User: The target is a PorT family protein from Bacteroidota, possibly just one domain of it: MRYSLLSILLALLTTLTVFGQDSLKTTPFSSIRIATGGHSAPLVHGLNGWTPGYGVRAHGTTPFHWGDLEAAASWLPWSANEAELPDFYAVQISGAWSVSSSPLNAVRLTSGIALSNYFMVFDSEQVSGERKESEFVFSTFLRLRRQIFGSVQGFIQADAARVFTNPPFSMIQLTAGLSIKMESPAWIGQILK
The starting design is a 63-residue minibinder: YYYYSSSSSSGSNGPFNKFMDPYDKFANSVAGTSDEDYEKMDDSKIKGPLSKILREAYKKARQ

Co-folded model of the target and the binder:
Amino acid sequence: MRYSLLSILLALLTTLTVFGQDSLKTTPFSSIRIATGGHSAPLVHGLNGWTPGYGVRAHGTTPFHWGDLEAAASWLPWSANEAELPDFYAVQISGAWSVSSSPLNAVRLTSGIALSNYFMVFDSEQVSGERKESEFVFSTFLRLRRQIFGSVQGFIQADAARVFTNPPFSMIQLTAGLSIKMESPAWIGQILK
Amino acid sequence: YYYYSSSSSSGSNGPFNKFMDPYDKFANSVAGTSDEDYEKMDDSKIKGPLSKILREAYKKARQ
């Protein structure tokens, strides 16, 4: 099972390379897209003692060979459902790789894989004497984008994420917001290639 | 699995749980872990507040 991780990543990469042929026309790092939106986790599997509130997420993308490199950060508060449990908020810092296609002229579909850390800060030390917990996250996501006007696009995104607490829990995260694309200065393209 | 045991062996199998079960196994494989690792886990090695709470819930579900 564990020895298959590299094989799975190579097979996935090969498949996404074929699917992502549209992206081969783009020079690496030729542009930057910045996005921000409202963020929550409406479906949770294995974290029954807490209800997600509403947070924010931002991500940036830049072309990279067969797709895009992405970085993201989010903040999401969680309210305890029981009086003896502390509230917490989570900051998630992610790196991702994605590919895109245009199944319809007006809509762009992106799919990707992300690795993150989920930094949780609790409002009480009562449970363990600790207020902080940081755990690895594996996630995959789908994003739809539609141009609204000019360089501004609207997007919605769904992430399936597994947070590796002990034991782990899973969730479906949703984000919706706006993005803007900017061309990279020419000197950046010359340096980074 | 742990919260699966409390719900899947006795209860709800909503559409999202059915989707999440194979996804969770795939994600576990990417992380290099399995459900058996968490069954055998030494409670004294669990440090984070959320992990401690989740571990206690897991143990209660197995009673």
């Amino acid at each position: 099972m564990r020895y298959s991780l590299l094989s799975i990543l190579l097979a996935l990469l090969t498949t996404l390379t074929v699917f992502g042929q549209d992206s081969l026309k783009t020079t690496p790092f030729s542009s930057i897209r910045i996005a921000t939106g409202g963020h929550s986790a409406p479906l949770v599997h294995g974290l029954n003692g807490w209800t997600p509130g509403y947070g924010v997420r931002a991500h940036g993308t830049t072309p990279f060979h067969w797709g895009d490199l992405e970085a993201a950060a989010s903040w999401l508060p969680w309210s305890a459902n029981e009086a003896e449990l502390p509230d917490f908020y989570a900051v998630q810092i992610s790196g991702a790789w994605s590919v895109s296609s245009s199944p319809l002229n007006a809509v762009r579909l992106t799919s990707g894989i992300a690795l993150s850390n989920y930094f949780m800060v609790f409002d009480s030390e009562q449970v363990s004497g600790e207020r902080k917990e940081s755990e690895f996250v594996f996630s995959t996501f789908l994003r739809l984008r539609r141009q609204i006007f000019g360089s501004v696009q609207g997007f919605i995104q769904a992430d399936a994420a597994r947070v590796f607490t002990n034991p782990p829990f899973s969730m479906i995260q949703l984000t919706a917001g706006l993005s803007i694309k900017m061309e990279s200065p020419a000197w950046i393209g010359q340096i980074l290639k | 699995y742990y919260y699966y045991s409390s719900s899947s062996s006795s209860g709800s199998n909503g559409p999202f749980n059915k989707f999440m079960d194979p996804y969770d196994k795939f994600a576990n494989s990417v992380a290099g872990t399995s459900d058996e690792d968490y069954e055998k886990m030494d409670d004294s090695k669990i440090k984070g507040p959320l992990s401690k709470i989740l571990r206690e819930a897991y143990k209660k579900a197995r009673q």
Where does it sit?

Model: Its first helix lies along the target's strands, against F138, A160 and R162. Its second meets the target's N166 to P168 loop, and its third lies by the target's W50, F122 and E133. All structures and binding effects here are computed predictions, not measurements.

User: What happens with S12->D and M41->A, both in binder loops?

Model: Predicted binding is about the same, so the working design, the best so far, stays put. Position 12 makes no steady contact either way. M41 rests on the target's N166, which alanine only grazes, so that contact seems dispensable.

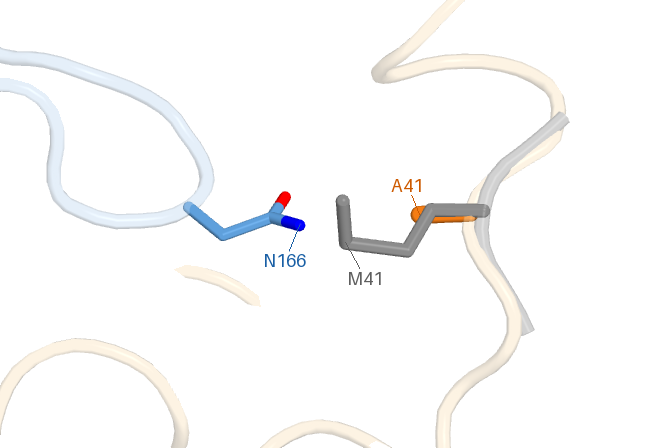
M41->A beside the target's N166, with old side chains gray, new ones orange and target residues blue. These views use one predicted model apiece and draw its polar contacts as dashes; the discussion ignores those that don't recur across predictions.

User: And Y4->R, N17->A, D24->L and M41->K together?

Model: They come out far behind in the prediction and are dropped. The variant has no reliable placement, so its contacts are unknown. In the first helix, D24 normally forms a salt bridge with the target's R162 and hydrogen bonds to its H45 and S170. Leucine can do neither, a plausible cause, though the other replacements may contribute.

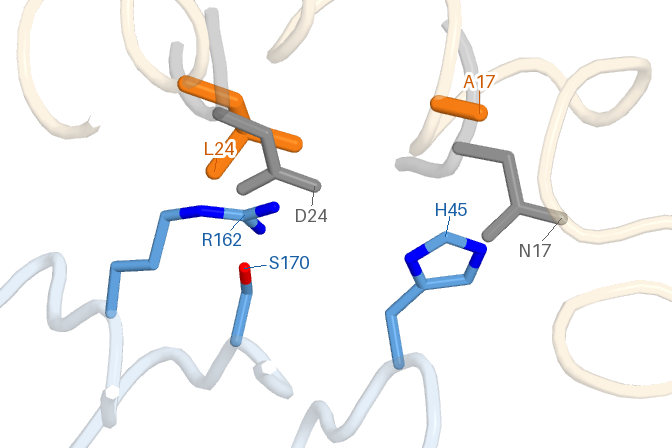
D24->L and N17->A with the target's H45, R162 and S170.

User: What about Y2->N, in the N-terminal loop?

Model: Predicted binding is stronger, and N2 joins the working design. Neither residue holds a steady contact with the target at this step, so the contacts don't explain the gain.

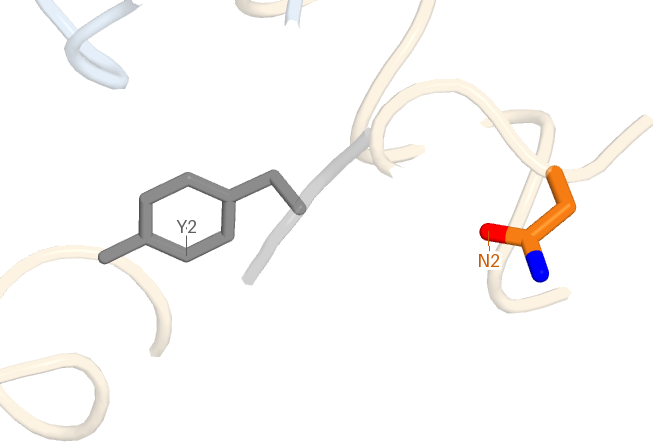
Y2->N, with the old binder laid onto the new pose and no target residue near enough to draw.

User: How do Y1->K, V30->I and Y58->M fare?

Model: The trio comes out ahead in the prediction and is kept. Y1 only brushes the target's N48, whereas the positive K1 forms a salt bridge with its E82. I30 in the first helix and M58 in the third keep their predecessors' contacts with the target's F138 and P167, respectively. The charge pair may help, but this step cannot apportion credit.

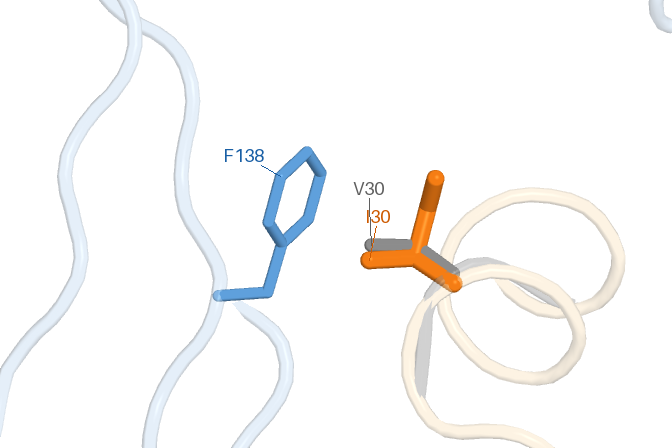
V30->I against the target's F138.

User: And S5->T, further along the N-terminal loop?

Model: It makes no real difference to predicted binding and is not adopted. Threonine adds a methyl group but, like serine, only skims the target's H45, G46 and N48.

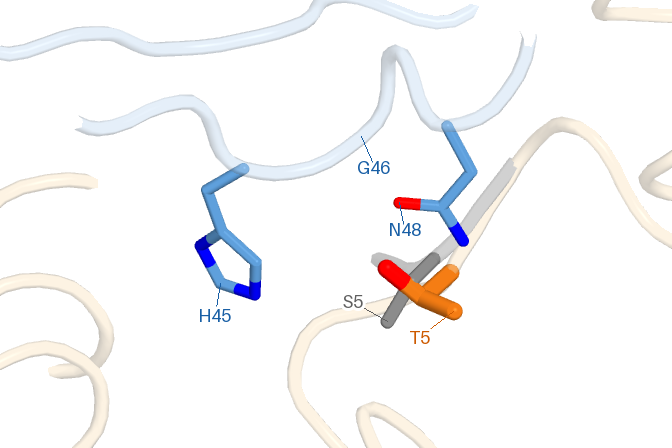
S5->T near the target's H45, G46 and N48.

User: What comes of S6->P, P22->A, K45->E and R55->H?

Model: Predicted binding is stronger, and all four enter the working design. Positions 22 and 45 stay clear of the target, while 6 and 55 touch it only lightly. Elsewhere, the binder's Y23 gains a hydrogen bond to the target's F138 backbone, and its S51 one to the target's E135. Proline may stiffen the loop and alanine may steady the first helix, but neither effect is isolated.

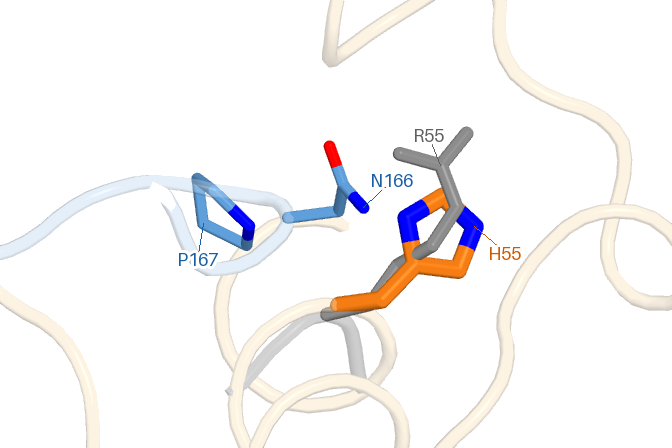
R55->H beside the target's N166 and P167.

User: How about Y3->R, M20->P, I46->W and L50->H?

Model: Predicted binding is much weaker, with no trustworthy pose, and the set is discarded. L50, in the third helix, normally nestles among the target's W50, M120, F122 and F169, a greasy site likely to disfavor polar histidine. Proline could disrupt the first helix where M20 meets the target's I172, and Y3's ring is lost too. Any of these might be responsible.

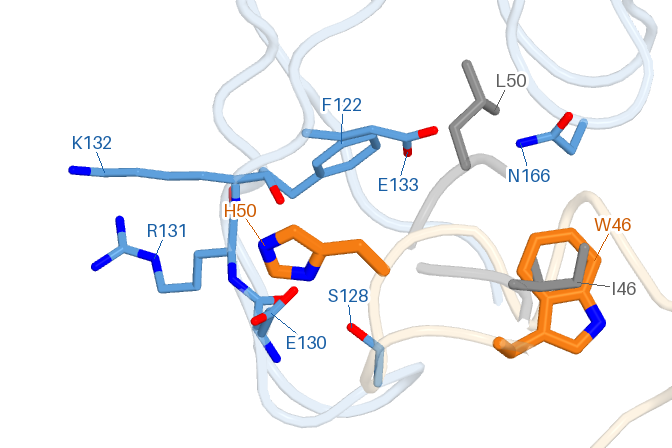
L50->H and I46->W, laid onto the earlier pose, with the target's F122, S128, E130 to E133 and N166.

User: What if I30->V restores the original residue?

Model: The prediction is level, and I30 stays. Both branched side chains lean on the target's F138, so V30->I probably contributed little to the earlier gain.

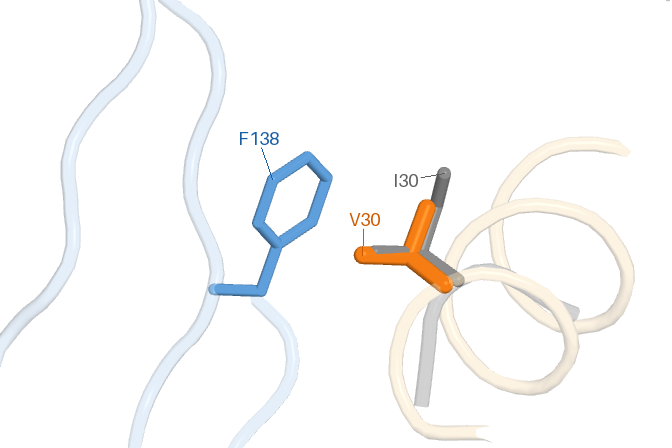
I30->V against the target's F138.

User: And Y3->W in the N-terminal loop?

Model: It comes out behind in the prediction, so Y3 remains. Tyrosine lies against the target's E82 and L85 and hydrogen bonds to its E84. Tryptophan also reaches the target's G49 and W50 but loses the E84 bond, and the binder's N2 and Y4 lose contacts too. The larger ring may unsettle the loop.

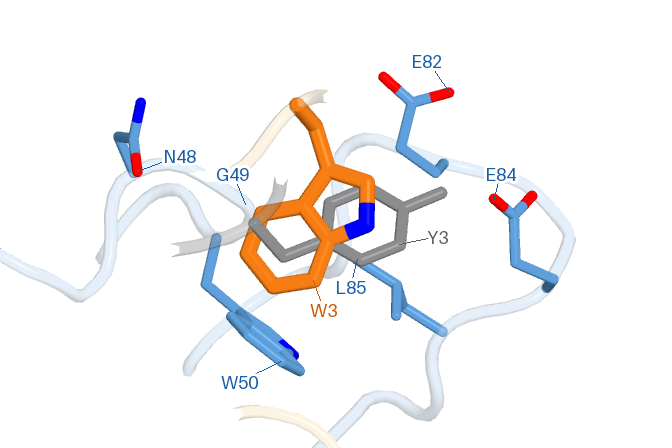
Y3->W, with the old binder laid onto the new pose, among the target's N48, G49, W50, E82, E84 and L85.

User: What do the reversions K1->Y and P6->S do?

Model: Predicted binding is weaker, and neither is kept. Uncharged tyrosine gives up the salt bridge to the target's E82, while position 6 remains a glancing contact. The lost charge pair is the likelier cause, though both changed together.

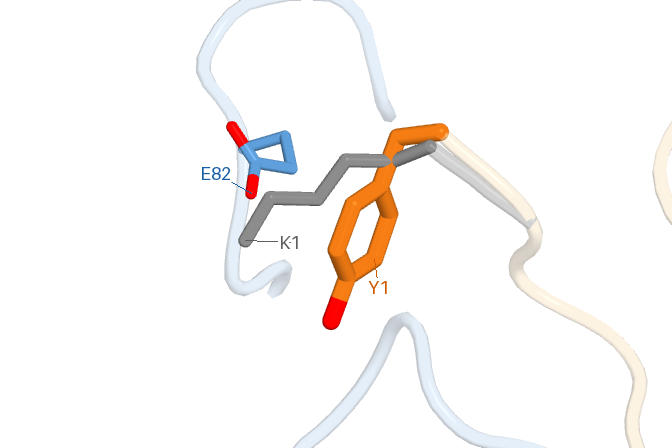
K1->Y beside the target's E82.

User: What about P49->A, at the start of the third helix?

Model: Predicted binding holds about steady, and P49 stays. Proline sits against the target's F122, V127 and E133. Alanine keeps F122, meets E130 and R131, and makes backbone hydrogen bonds to K132 and E133. Bonds lost by the binder's N2 and S51 may offset these.

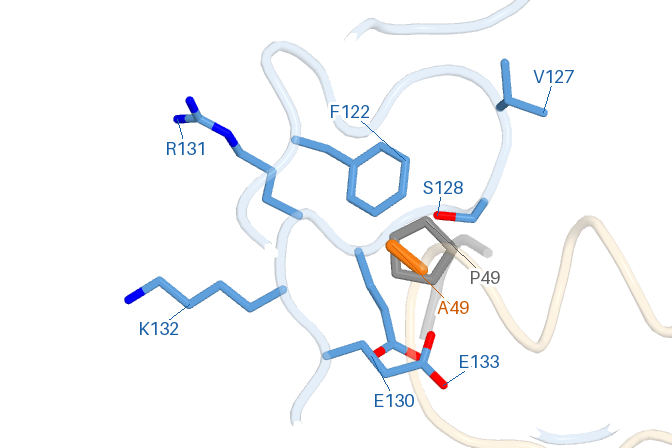
P49->A with the target's F122, V127, S128 and E130 to E133.

User: And L54->F, in the same helix?

Model: This falls behind in the prediction and is set aside. Leucine fits against the target's L47 and P167. Phenylalanine also reaches its T165 and F169, but the binder's I53 loses touch with the target's L85. The extra bulk may shift the helix.

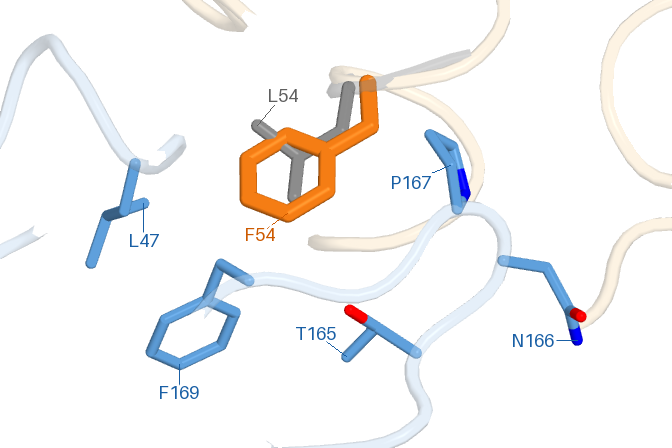
L54->F among the target's L47, T165, N166, P167 and F169.

User: How do D24->Q, I30->V and K47->L turn out?

Model: They come out far behind in the prediction, without a dependable pose, and are dropped. I30->V was neutral alone, and K47 only grazes the target's E133 and E135. Suspicion therefore falls on position 24: glutamine can hydrogen bond but, like leucine, has no charge to pair with the target's R162. That remains an inference, since D24 is never replaced alone.

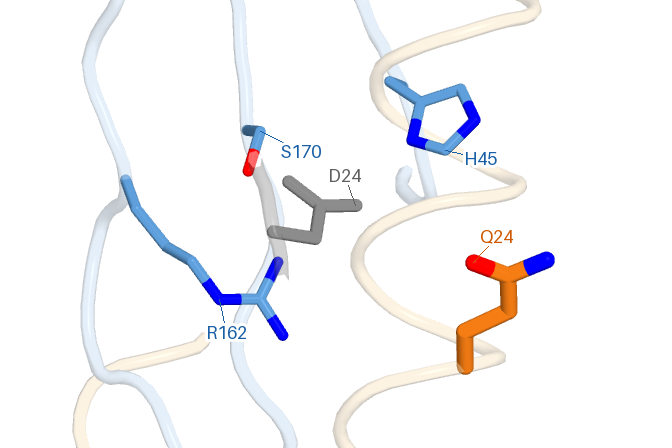
D24->Q, laid onto the earlier pose, with the target's H45, R162 and S170.

User: What does I53->L do in the third helix?

Model: Predicted binding is weaker, so I53 stays. Both isomers contact the target's W50, L85 and V127, though the binder's Y3 loses its contact with the target's E82. Isoleucine's branching may fit better, but the contacts offer little explanation.

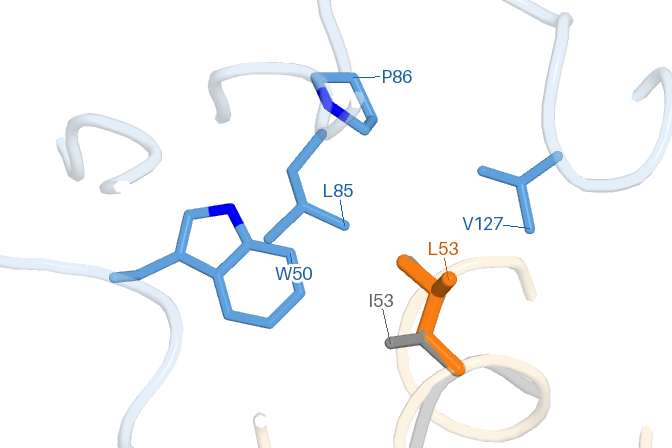
I53->L among the target's W50, L85, P86 and V127.

User: And reverting K1->Y, N2->Y and P6->S together?

Model: The prediction puts this behind the working design, which is unchanged. The salt bridge to the target's E82 disappears, along with the backbone hydrogen bond that N2 by now makes to its N48. The binder's Y3 and Y4 lose hydrogen bonds as well, suggesting a looser loop.

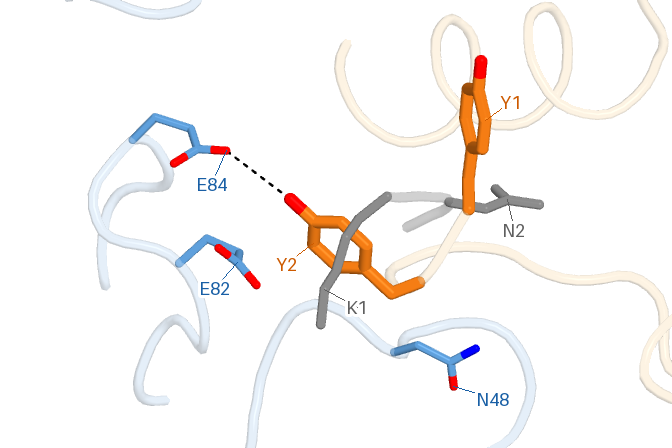
N2->Y and K1->Y near the target's N48, E82 and E84.

User: What about K1->Y by itself?

Model: Predicted binding is weaker, and K1 is retained. Tyrosine makes no steady contact where lysine pairs with the target's E82. This isolates position 1 and suggests that its positive charge helps.

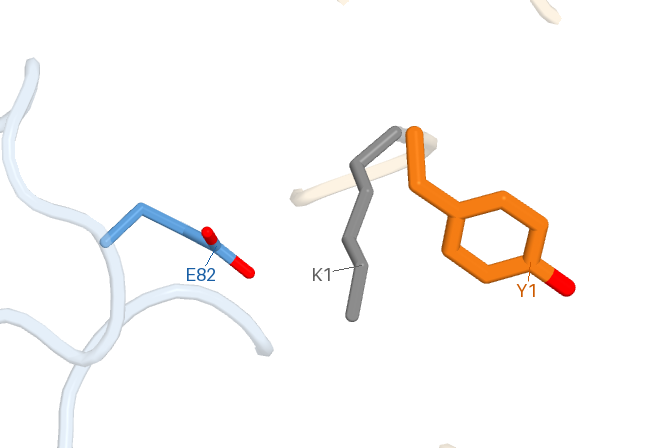
K1->Y with the target's E82.

User: And S5->T with D42->K, both in loops?

Model: The pair comes out ahead in the prediction and is carried forward. T5 keeps serine's backbone hydrogen bond with the target's G46 and adds a hydrogen bond to its N48. Position 42 reverses charge without any steady target contact. S5->T alone was neutral in an earlier design, so the gain could reflect K42, the changed loop around T5, or both.

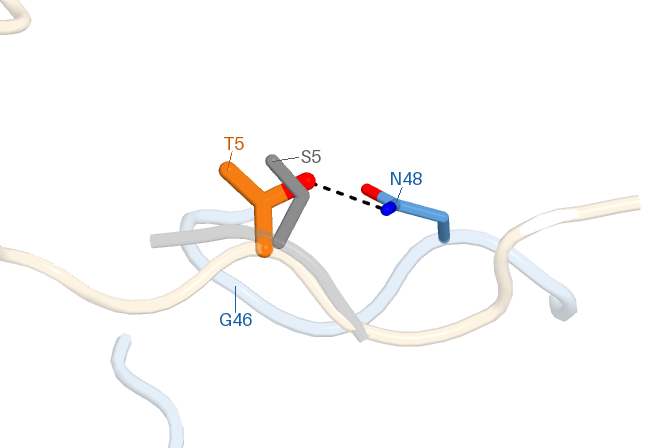
S5->T beside the target's G46 and N48.

User: Which design is best overall?

Model: That last one, with a confidently modelled interface and much stronger predicted binding than the start: KNYYTPSSSSGSNGPFNKFMDAYDKFANSIAGTSDEDYEKMKDSEIKGPLSKILHEAMKKARQ

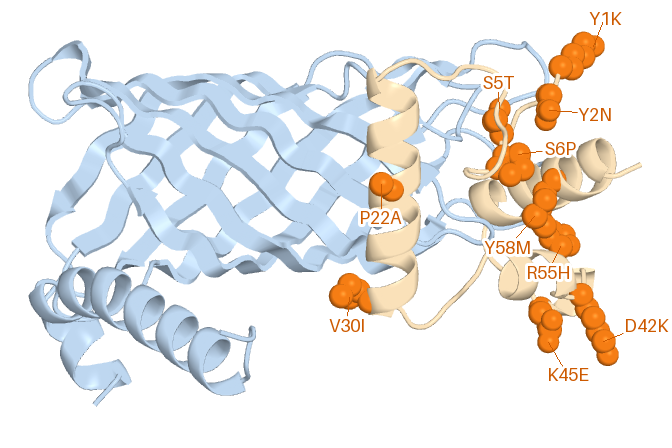
The final complex, with the target pale blue, the binder pale orange and side chains that differ from the start as orange spheres.

User: So what does this target want from a binder?

Model: The predictions favor a hydrophobic third helix, with L50 among the target's W50, M120, F122 and F169, flanked by I53 and L54. The binder's S51 supplies hydrogen bonds to the target's E133 and E135. In the first helix, they favor an acidic D24 facing the target's R162, although the evidence for D24 and L50 comes from combined replacements. The binder's M20 and Y23 add contacts along the target's strands, and its Y38 covers the target's N166 to P168 loop.

At the N-terminus, they favor asparagine at 2, a tyrosine at 3 that hydrogen bonds to the target's E84, and lysine at 1 near its E82, though that salt bridge is not a steady contact in the final model. Positions 30, 41 and 49 tolerate the smaller side chains tried.

The predictions argue against larger rings at 3 and 54, leucine at 53 and tyrosine at 1 or 2. Less directly, they warn against neutralizing D24, making 50 polar or putting proline at 20. Touching more of the target does not by itself mean stronger predicted binding.